User: The target is a GntR family transcriptional regulator from Gordonibacter sp.

Target sequence: MSAGSMPAPRTERFALDTDTTTPPWMQLRLWLIDQIKRGIYQPGDRMPTIRALAAEVSMNNNTASKAYTSMINDGYLQSRQGSGVFASDLASPNKDERGKIVDFALESCIATCRDLGLSLHDIEKTIQKRIRGIELREEQLIHEEDERSR

Starting binder: SIEKFLFDRISDSAEYLSELAKESPPKSRLLLHAGILFAAEAYAYLMKNGLELERVELTVERDKNGNPVEIYIKIITKSGEIIEKRLEVPQ

Backbone model:
């Protein structure tokens, strides 16, 4: 792809690093977040279409789409049906971050259990047993507090 | 080689480590999964104590084959608290 056009008012052009194992979509996402932080995209600004973005950064549409989808899910971008994708106000909290953290923690625990030789079925049963134990202990503590209050 | 990353959210760093783990051999997965759990515990600590994140700094060191062999995670709060962890593969 020729880079013969003048740089936009943006501070930097995207440059894919091919010497890392960081997925291209993640590199693009990090770059786009930086563009928003620097004010090159202001809150409410219309983002390029997936095709336009892919062309601008010399990537396939699937990579650009994955970057956008990830950013929408995390609240960095907003999709407006029929109107396109828009930059969010970064001061707004990501309402789903807690859920994502829980998901990644669970993924890691499950992966570790599988490395230890457990089937998914065994993992499910073990988790259920552990949860039931916690529930029983909590029920006992409530009962003991009630008895002391009498 | 050594790569350095800045993230605005703990979940972004956890996601990156998760993506690396999917492509990593067993030794590297040990440190990457430990890193994800550390990130989750740090997030819980910030929530419980009402602390605001300033940034996450992540350093990834790789061997000659490109496999992660060390990570260093710094979670920096707006009040200046630093919660950090260094993880290495076994020798």
């Amino acid at each position: 792809m020729s880079a013969g056009s003048m740089p936009a008012p943006r501070t930097e052009r995207f440059a894919l690093d091919t010497d890392t194992t960081t997925p291209p979509w993640m590199q693009l996402r990090l770059w786009l977040i930086d563009q928003i932080k620097r004010g090159i995209y202001q809150p409410g600004d219309r983002m390029p279409t997936i095709r336009a973005l892919a062309a601008e950064v010399s990537m396939n549409n699937n990579t650009a789409s994955k970057a956008y989808t990830s950013m929408i899910n995390d609240g960095y971008l907003q999709s407006r049906q029929g109107s396109g994708v828009f930059a969010s106000d970064l001061a707004s909290p990501n309402k789903d971050e807690r859920g994502k953290i829980v998901d990644f923690a669970l993924e890691s625990c499950i992966a570790t259990c599988r490395d230890l030789g457990l089937s998914l079925h065994d993992i499910e049963k073990t988790i259920q047993k552990r949860i039931r134990g916690i529930e029983l202990r909590e029920e006992q503590l409530i009962h003991e507090e009630d008895e002391r209050s009498r | 080689s050594i790569e350095k990353f800045l993230f605005d959210r703990i979940s972004d760093s956890a996601e990156y480590l998760s993506e690396l783990a999917k492509e990593s051999p067993p030794k590297s997965r040990l440190l990457l999964h430990a890193g994800i759990l550390f990130a989750a515990e740090a997030y819980a600590y910030l929530m419980k104590n009402g602390l605001e994140l300033e940034r996450v700094e992540l350093t990834v060191e790789r061997d000659k084959n490109g496999n992660p062999v060390e990570i260093y995670i710094k979670i920096i709060t707006k009040s200046g608290e630093i919660i950090e962890k260094r993880l290495e593969v076994p020798q």

Structures and outcomes here are computed, so each verdict reflects a predicted interface, not a measured affinity.

What happens with E3R, I10L, Y16M and E19D?

Advisor: The modelled interface deteriorates sharply, and no reliable pose emerges. In the starting binder's first helix, I10 rests against target I101, Y16 hydrogen-bonds to target T22, and E19 touches target W25. Disturbing these together may outweigh any benefit from removing E3's negative charge near target D17.

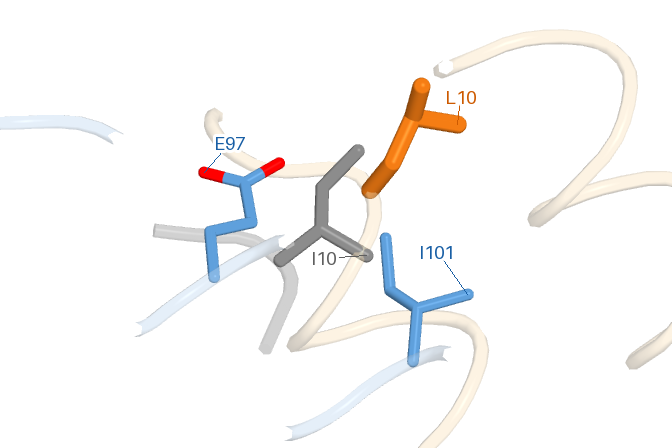
I10L beside target E97 and I101, with the old side chain gray, the new one orange and target residues blue. Only one of the repeated predictions is pictured each time, with dashes for its possible hydrogen bonds; some don't hold up in repeat predictions, and the text doesn't count them.

User: What about F7I, E15R, L20N and Y43F?

Advisor: Predicted affinity falls steeply, with the binding position uncertain. Y43, on the second helix, originally lies against target E97, R98 and I101, while E15 contacts target M26 and F104. F7 and L20 only graze the target. No single edit can be blamed.

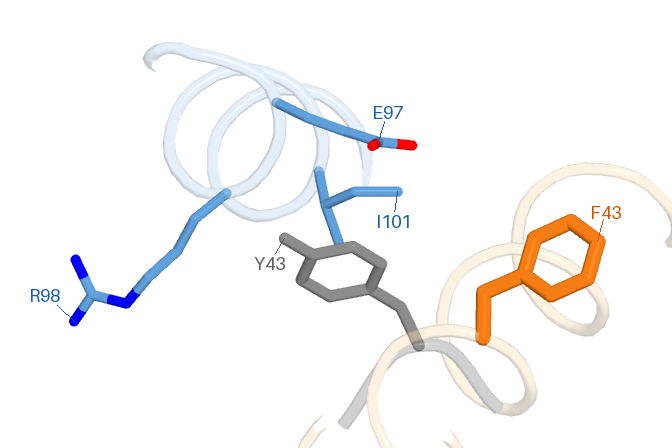
Y43F overlaid on the earlier pose, with target E97, R98 and I101.

User: How does a candidate with F5M, S11A, A14E and I36M fare?

Advisor: The calculation strongly disfavors it and cannot place it confidently. S11A removes a hydroxyl that hydrogen-bonds to target E97. A14E puts a charge where alanine meets target F104, a ring that binder I36 also touches. Either could be costly.

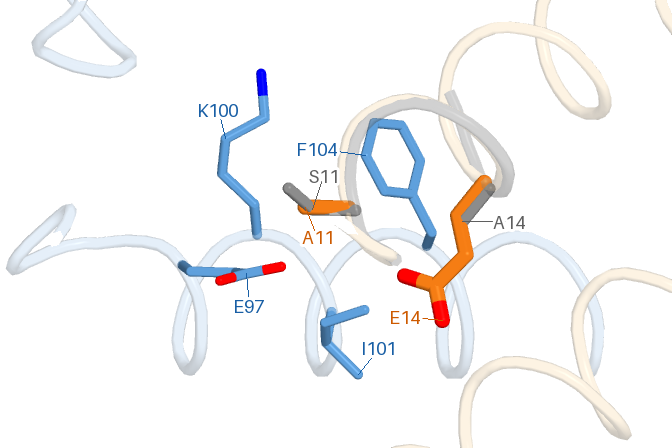
S11A and A14E on the earlier pose, near target E97 and F104.

User: And A14R with E19M?

Advisor: This pair is predicted to diminish binding greatly, leaving no dependable pose. Arginine may suit the nonpolar face of target F104 poorly, but replacing E19 beside target W25 could also be responsible.

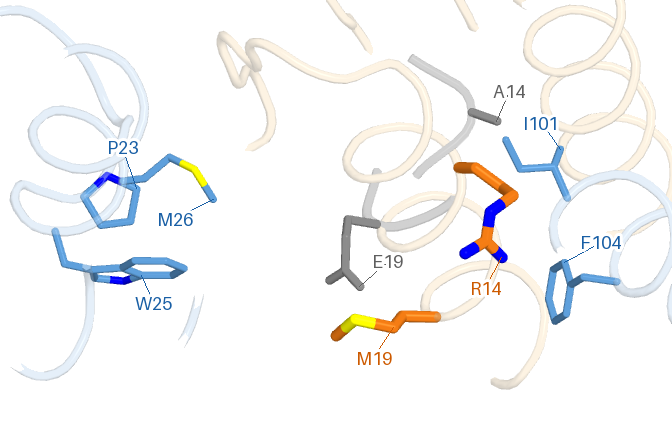
A14R and E19M with target W25, M26, I101 and F104.

User: What do E3N, I10N, E15A and Y43E do?

Advisor: They make the modelled interface much worse, and its geometry is unresolved. I10 and Y43 both cover target I101 in the starting design, so polar replacements plausibly weaken a hydrophobic patch. E15A also shortens a side chain that reaches target M26 and F104.

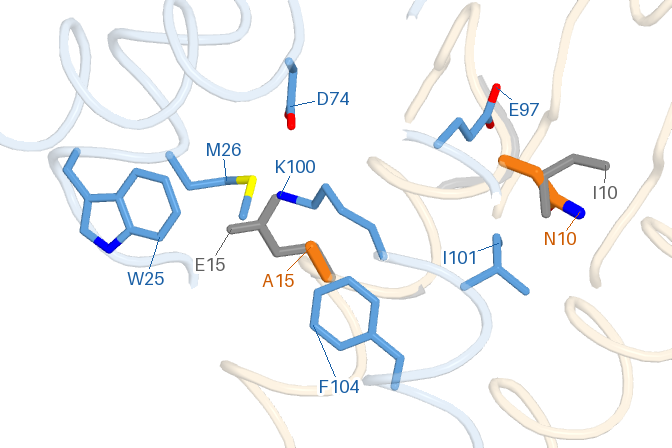
E15A and I10N on the earlier pose, near target M26, I101 and F104.

User: Suppose the edits are R9K, A14L, E41K and K48L.

Advisor: Predicted affinity is essentially unchanged, although the binder shifts. L14 reaches target I101 as well as F104. However, K9 loses arginine's hydrogen bond to the target D74 backbone, and binder D8 loses its salt bridge to target K37. Positions 41 and 48 make no lasting contact. Gains and losses may cancel, and the start remains the working design.

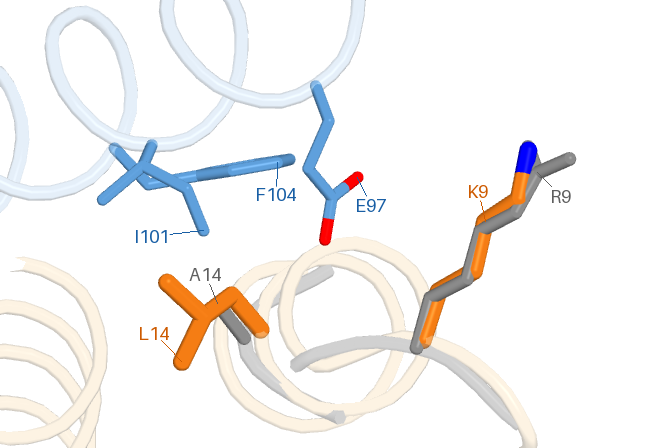
R9K and A14L near target E97, I101 and F104, with the old binder overlaid on the new pose.

User: What about E3A, S11K, E19A and L20I?

Advisor: The calculation disfavors them and gives no trustworthy pose. Lysine could in principle pair with target E97, but it replaces a small serine already hydrogen-bonded there. E19A also trims the side chain that meets target W25, so the cause is unclear.

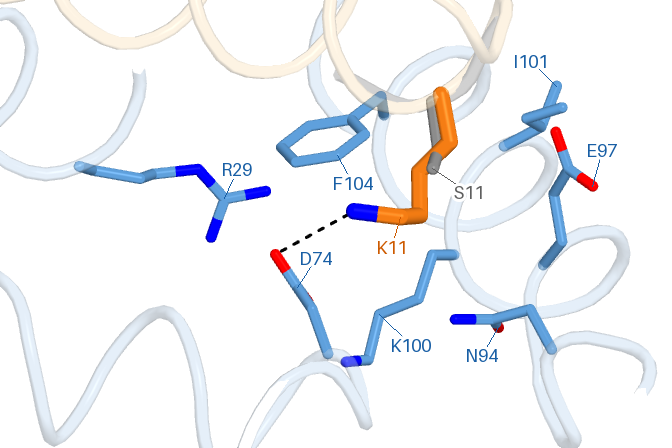
S11K among target residues including E97, K100 and I101.

User: How do F5S and A14M fare?

Advisor: Predicted affinity falls, and the placement is uncertain. F5 only brushes target L30, but its ring may support the binder's first strand. Methionine adds bulk where A14 meets target F104. This pair alone cannot separate those effects.

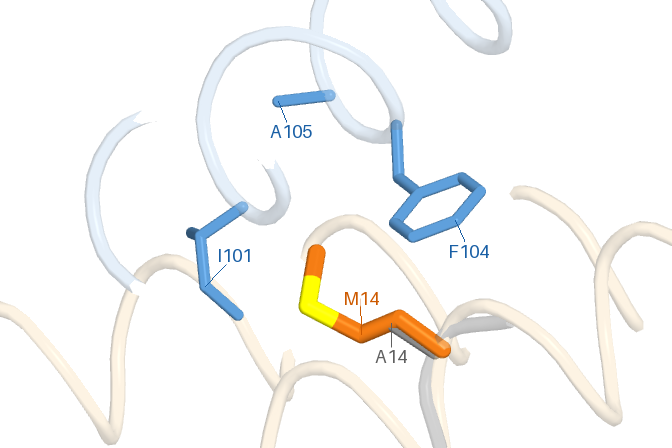
A14M on the earlier pose, with target I101, F104 and A105.

User: And E3Q with A14T?

Advisor: The modelled interface deteriorates badly, without a convincing pose. E3Q removes a possible repulsion from target D17. Threonine, however, brings a polar, branched side chain to the position facing target F104, and it is less suited to helices than alanine, which might explain the loss.

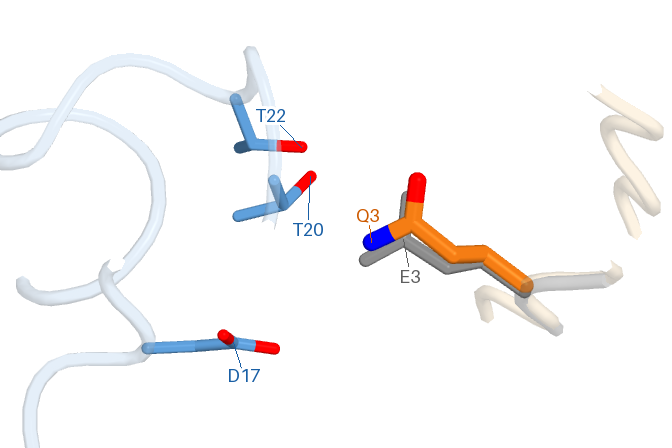
E3Q on the earlier pose, beside target D17, T20 and T22.

User: What comes of F5I, Y16F and L20P?

Advisor: A large drop in affinity is predicted, with no settled binding position. Y16F deletes the hydroxyl available to hydrogen-bond with target T22, and proline may distort the binder's first helix near target T21. The role of F5I is unknown.

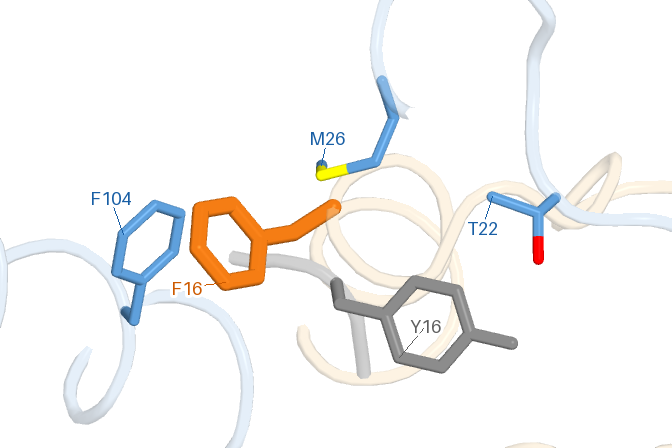
Y16F on the earlier pose, with target T22, M26 and F104.

User: What about A14M, E15Y and S18A?

Advisor: The modelled interface improves, and this becomes the working design. M14 contacts both I101 and F104 on the target. Y15 lies against target W25, S70 and F104, and removes a negative charge near target D74. A18 keeps serine's contact with F104. Fuller hydrophobic coverage is a plausible reason, though no edit is isolated. Evidently M14 can be accommodated, despite the result with F5S.

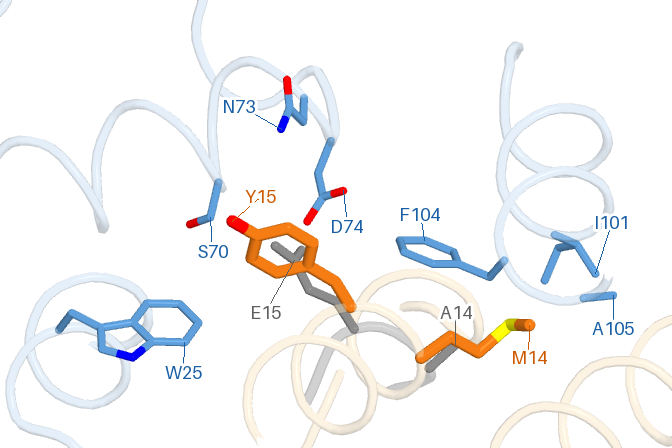
E15Y and A14M with target W25, S70, I101 and F104.

User: From there, what do D8K, R9K, M14L and Y15E do?

Advisor: They are predicted to diminish binding, and the pose moves. L14 retains methionine's partners, but E15 keeps only target F104. K8 loses the salt bridge to target K37, and K9 the hydrogen bond to target D74. Binder D12 also parts from target R29 and Y76, suggesting that this polar network depends on its neighbors.

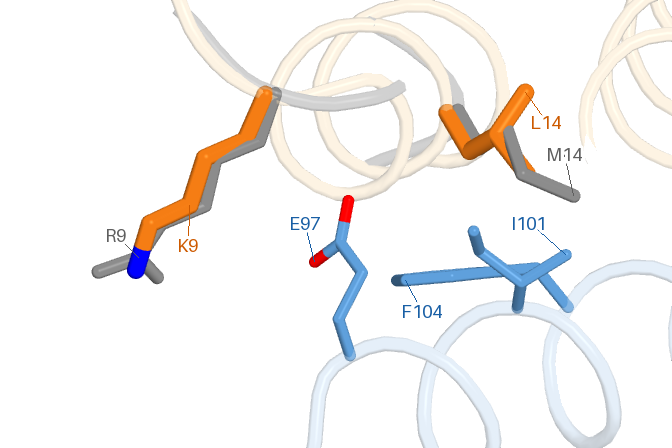
R9K and M14L near target E97, I101 and F104, with the old binder on the new pose.

User: How about S13A, A18S, H33R and R62A?

Advisor: Predicted affinity rises sharply, making this the working design. On the second helix, R33 trades histidine's hydrogen bond to target S108 for a salt bridge with target D115. The restored S18 hydrogen-bonds to target E107 while still touching F104. These polar links may outweigh losing R62's bond to target T21 and binder L37's packing. A13 has no persistent target contact.

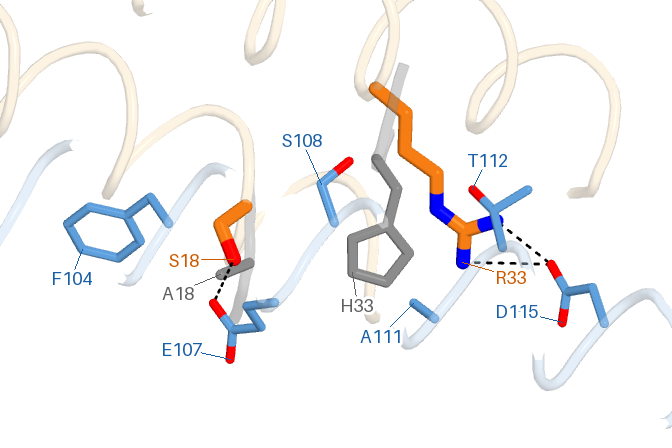
H33R and A18S with target F104, E107, A111 and D115.

User: What happens with D8S and Y15E?

Advisor: The calculation heavily disfavors this candidate, and the binder shifts. Y15 spans target W25, M26, R29, S70 and F104, whereas glutamate keeps only F104. S8 gives up the salt bridge to target K37. Losing the broad aromatic contact looks especially costly, though both edits may contribute.

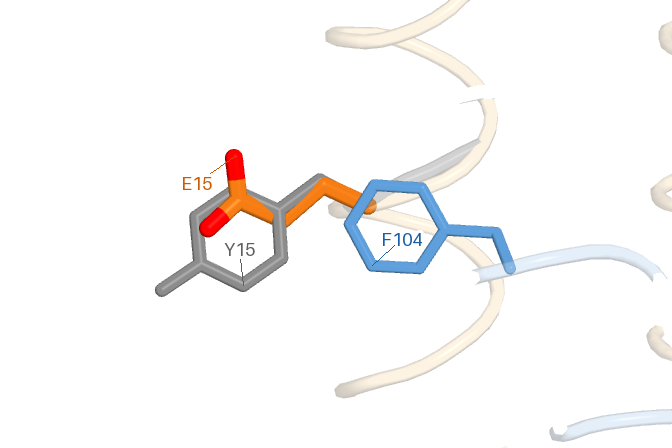
Y15E beside target F104, with the old binder on the new pose.

User: And L6I, D8S and A62R?

Advisor: The modelled interface holds about level, so the working design stays. S8 replaces the salt bridge to target K37 with a hydrogen bond, R62 hydrogen-bonds to target T20, T21 and T22, and I6 makes no steady contact. D8S is tolerated here, which points toward Y15E in the previous candidate, although R62 could be masking a cost.

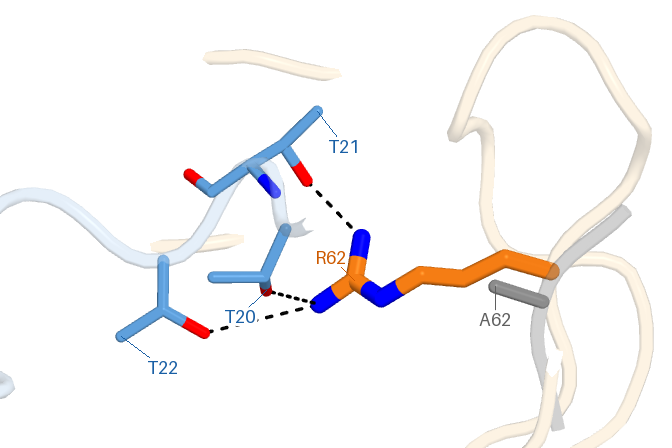
A62R with target T20, T21 and T22.

User: What do I10Y, R29E and M47Y give?

Advisor: Predicted affinity plunges, and no reliable pose remains. Binder R29 pairs with target D115, so glutamate would turn attraction into repulsion. Tyrosines may also crowd the places where I10 meets target I101 and M47 meets target R98.

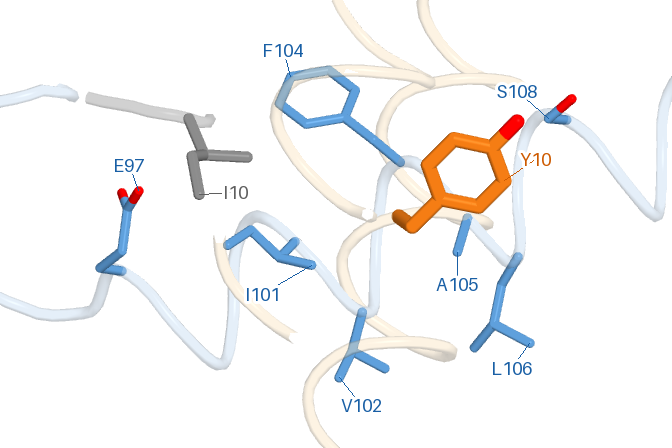
I10Y on the earlier pose, near target E97, I101 and F104.

User: What about L53F with A62R?

Advisor: The pair is predicted to boost binding and is carried forward. R62, on the second strand, hydrogen-bonds to target T20, T21 and T22, which alanine does not contact. F53 sits in a loop with no stable target contact. Since A62R also appears in a candidate with no net gain, it cannot take sole credit; F53 might help indirectly.

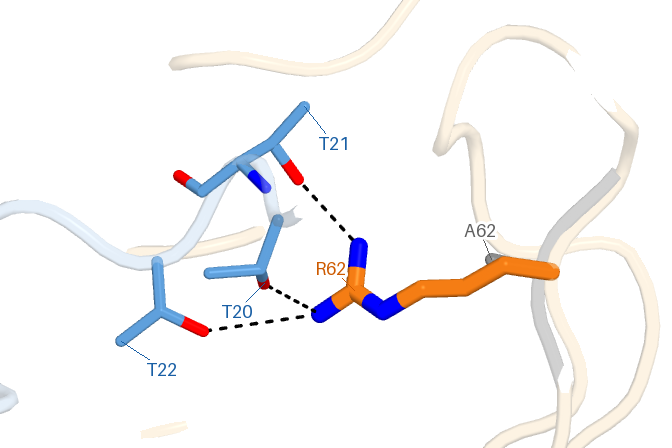
A62R beside the target's T20, T21 and T22.

User: Which design is best overall, and what does this target want?

Advisor: That last candidate is best, with a confidently modelled interface strongly favored over the start. Its net edits are S13A, A14M, E15Y, H33R and L53F.

Final sequence: SIEKFLFDRISDAMYYLSELAKESPPKSRLLLRAGILFAAEAYAYLMKNGLEFERVELTVERDKNGNPVEIYIKIITKSGEIIEKRLEVPQ

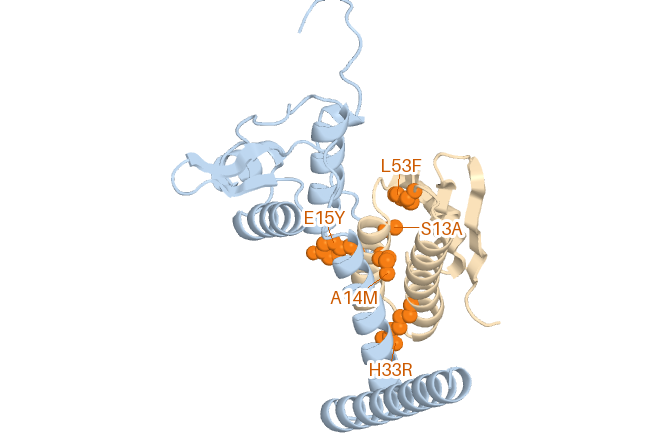
The final complex, with the target pale blue, the binder pale orange and side chains differing from the start as orange spheres.

The predictions favor hydrophobic coverage of target I101 and F104 by binder I10, M14, I36 and Y43, with a broad aromatic side chain, Y15, extending to target W25 and M26.

Around that patch, they favor matched polar partners. Binder D8 and D12 pair with target K37 and R29, and binder R33 with target D115. Binder R9 hydrogen-bonds to target D74 and Y76. The small hydroxyls of S11 and S18 serve target E97 and E107, while Y16 and R62 engage the target's threonine-rich loop.

The calculations disfavor candidates with charged or polar residues at binder position 14, glutamate in place of Y15, an acid at binder position 29, or replacements for I10, S11, Y16, E19 or Y43. Because those edits all come in combinations, these are cautions about predicted binding, not rules established for single residues.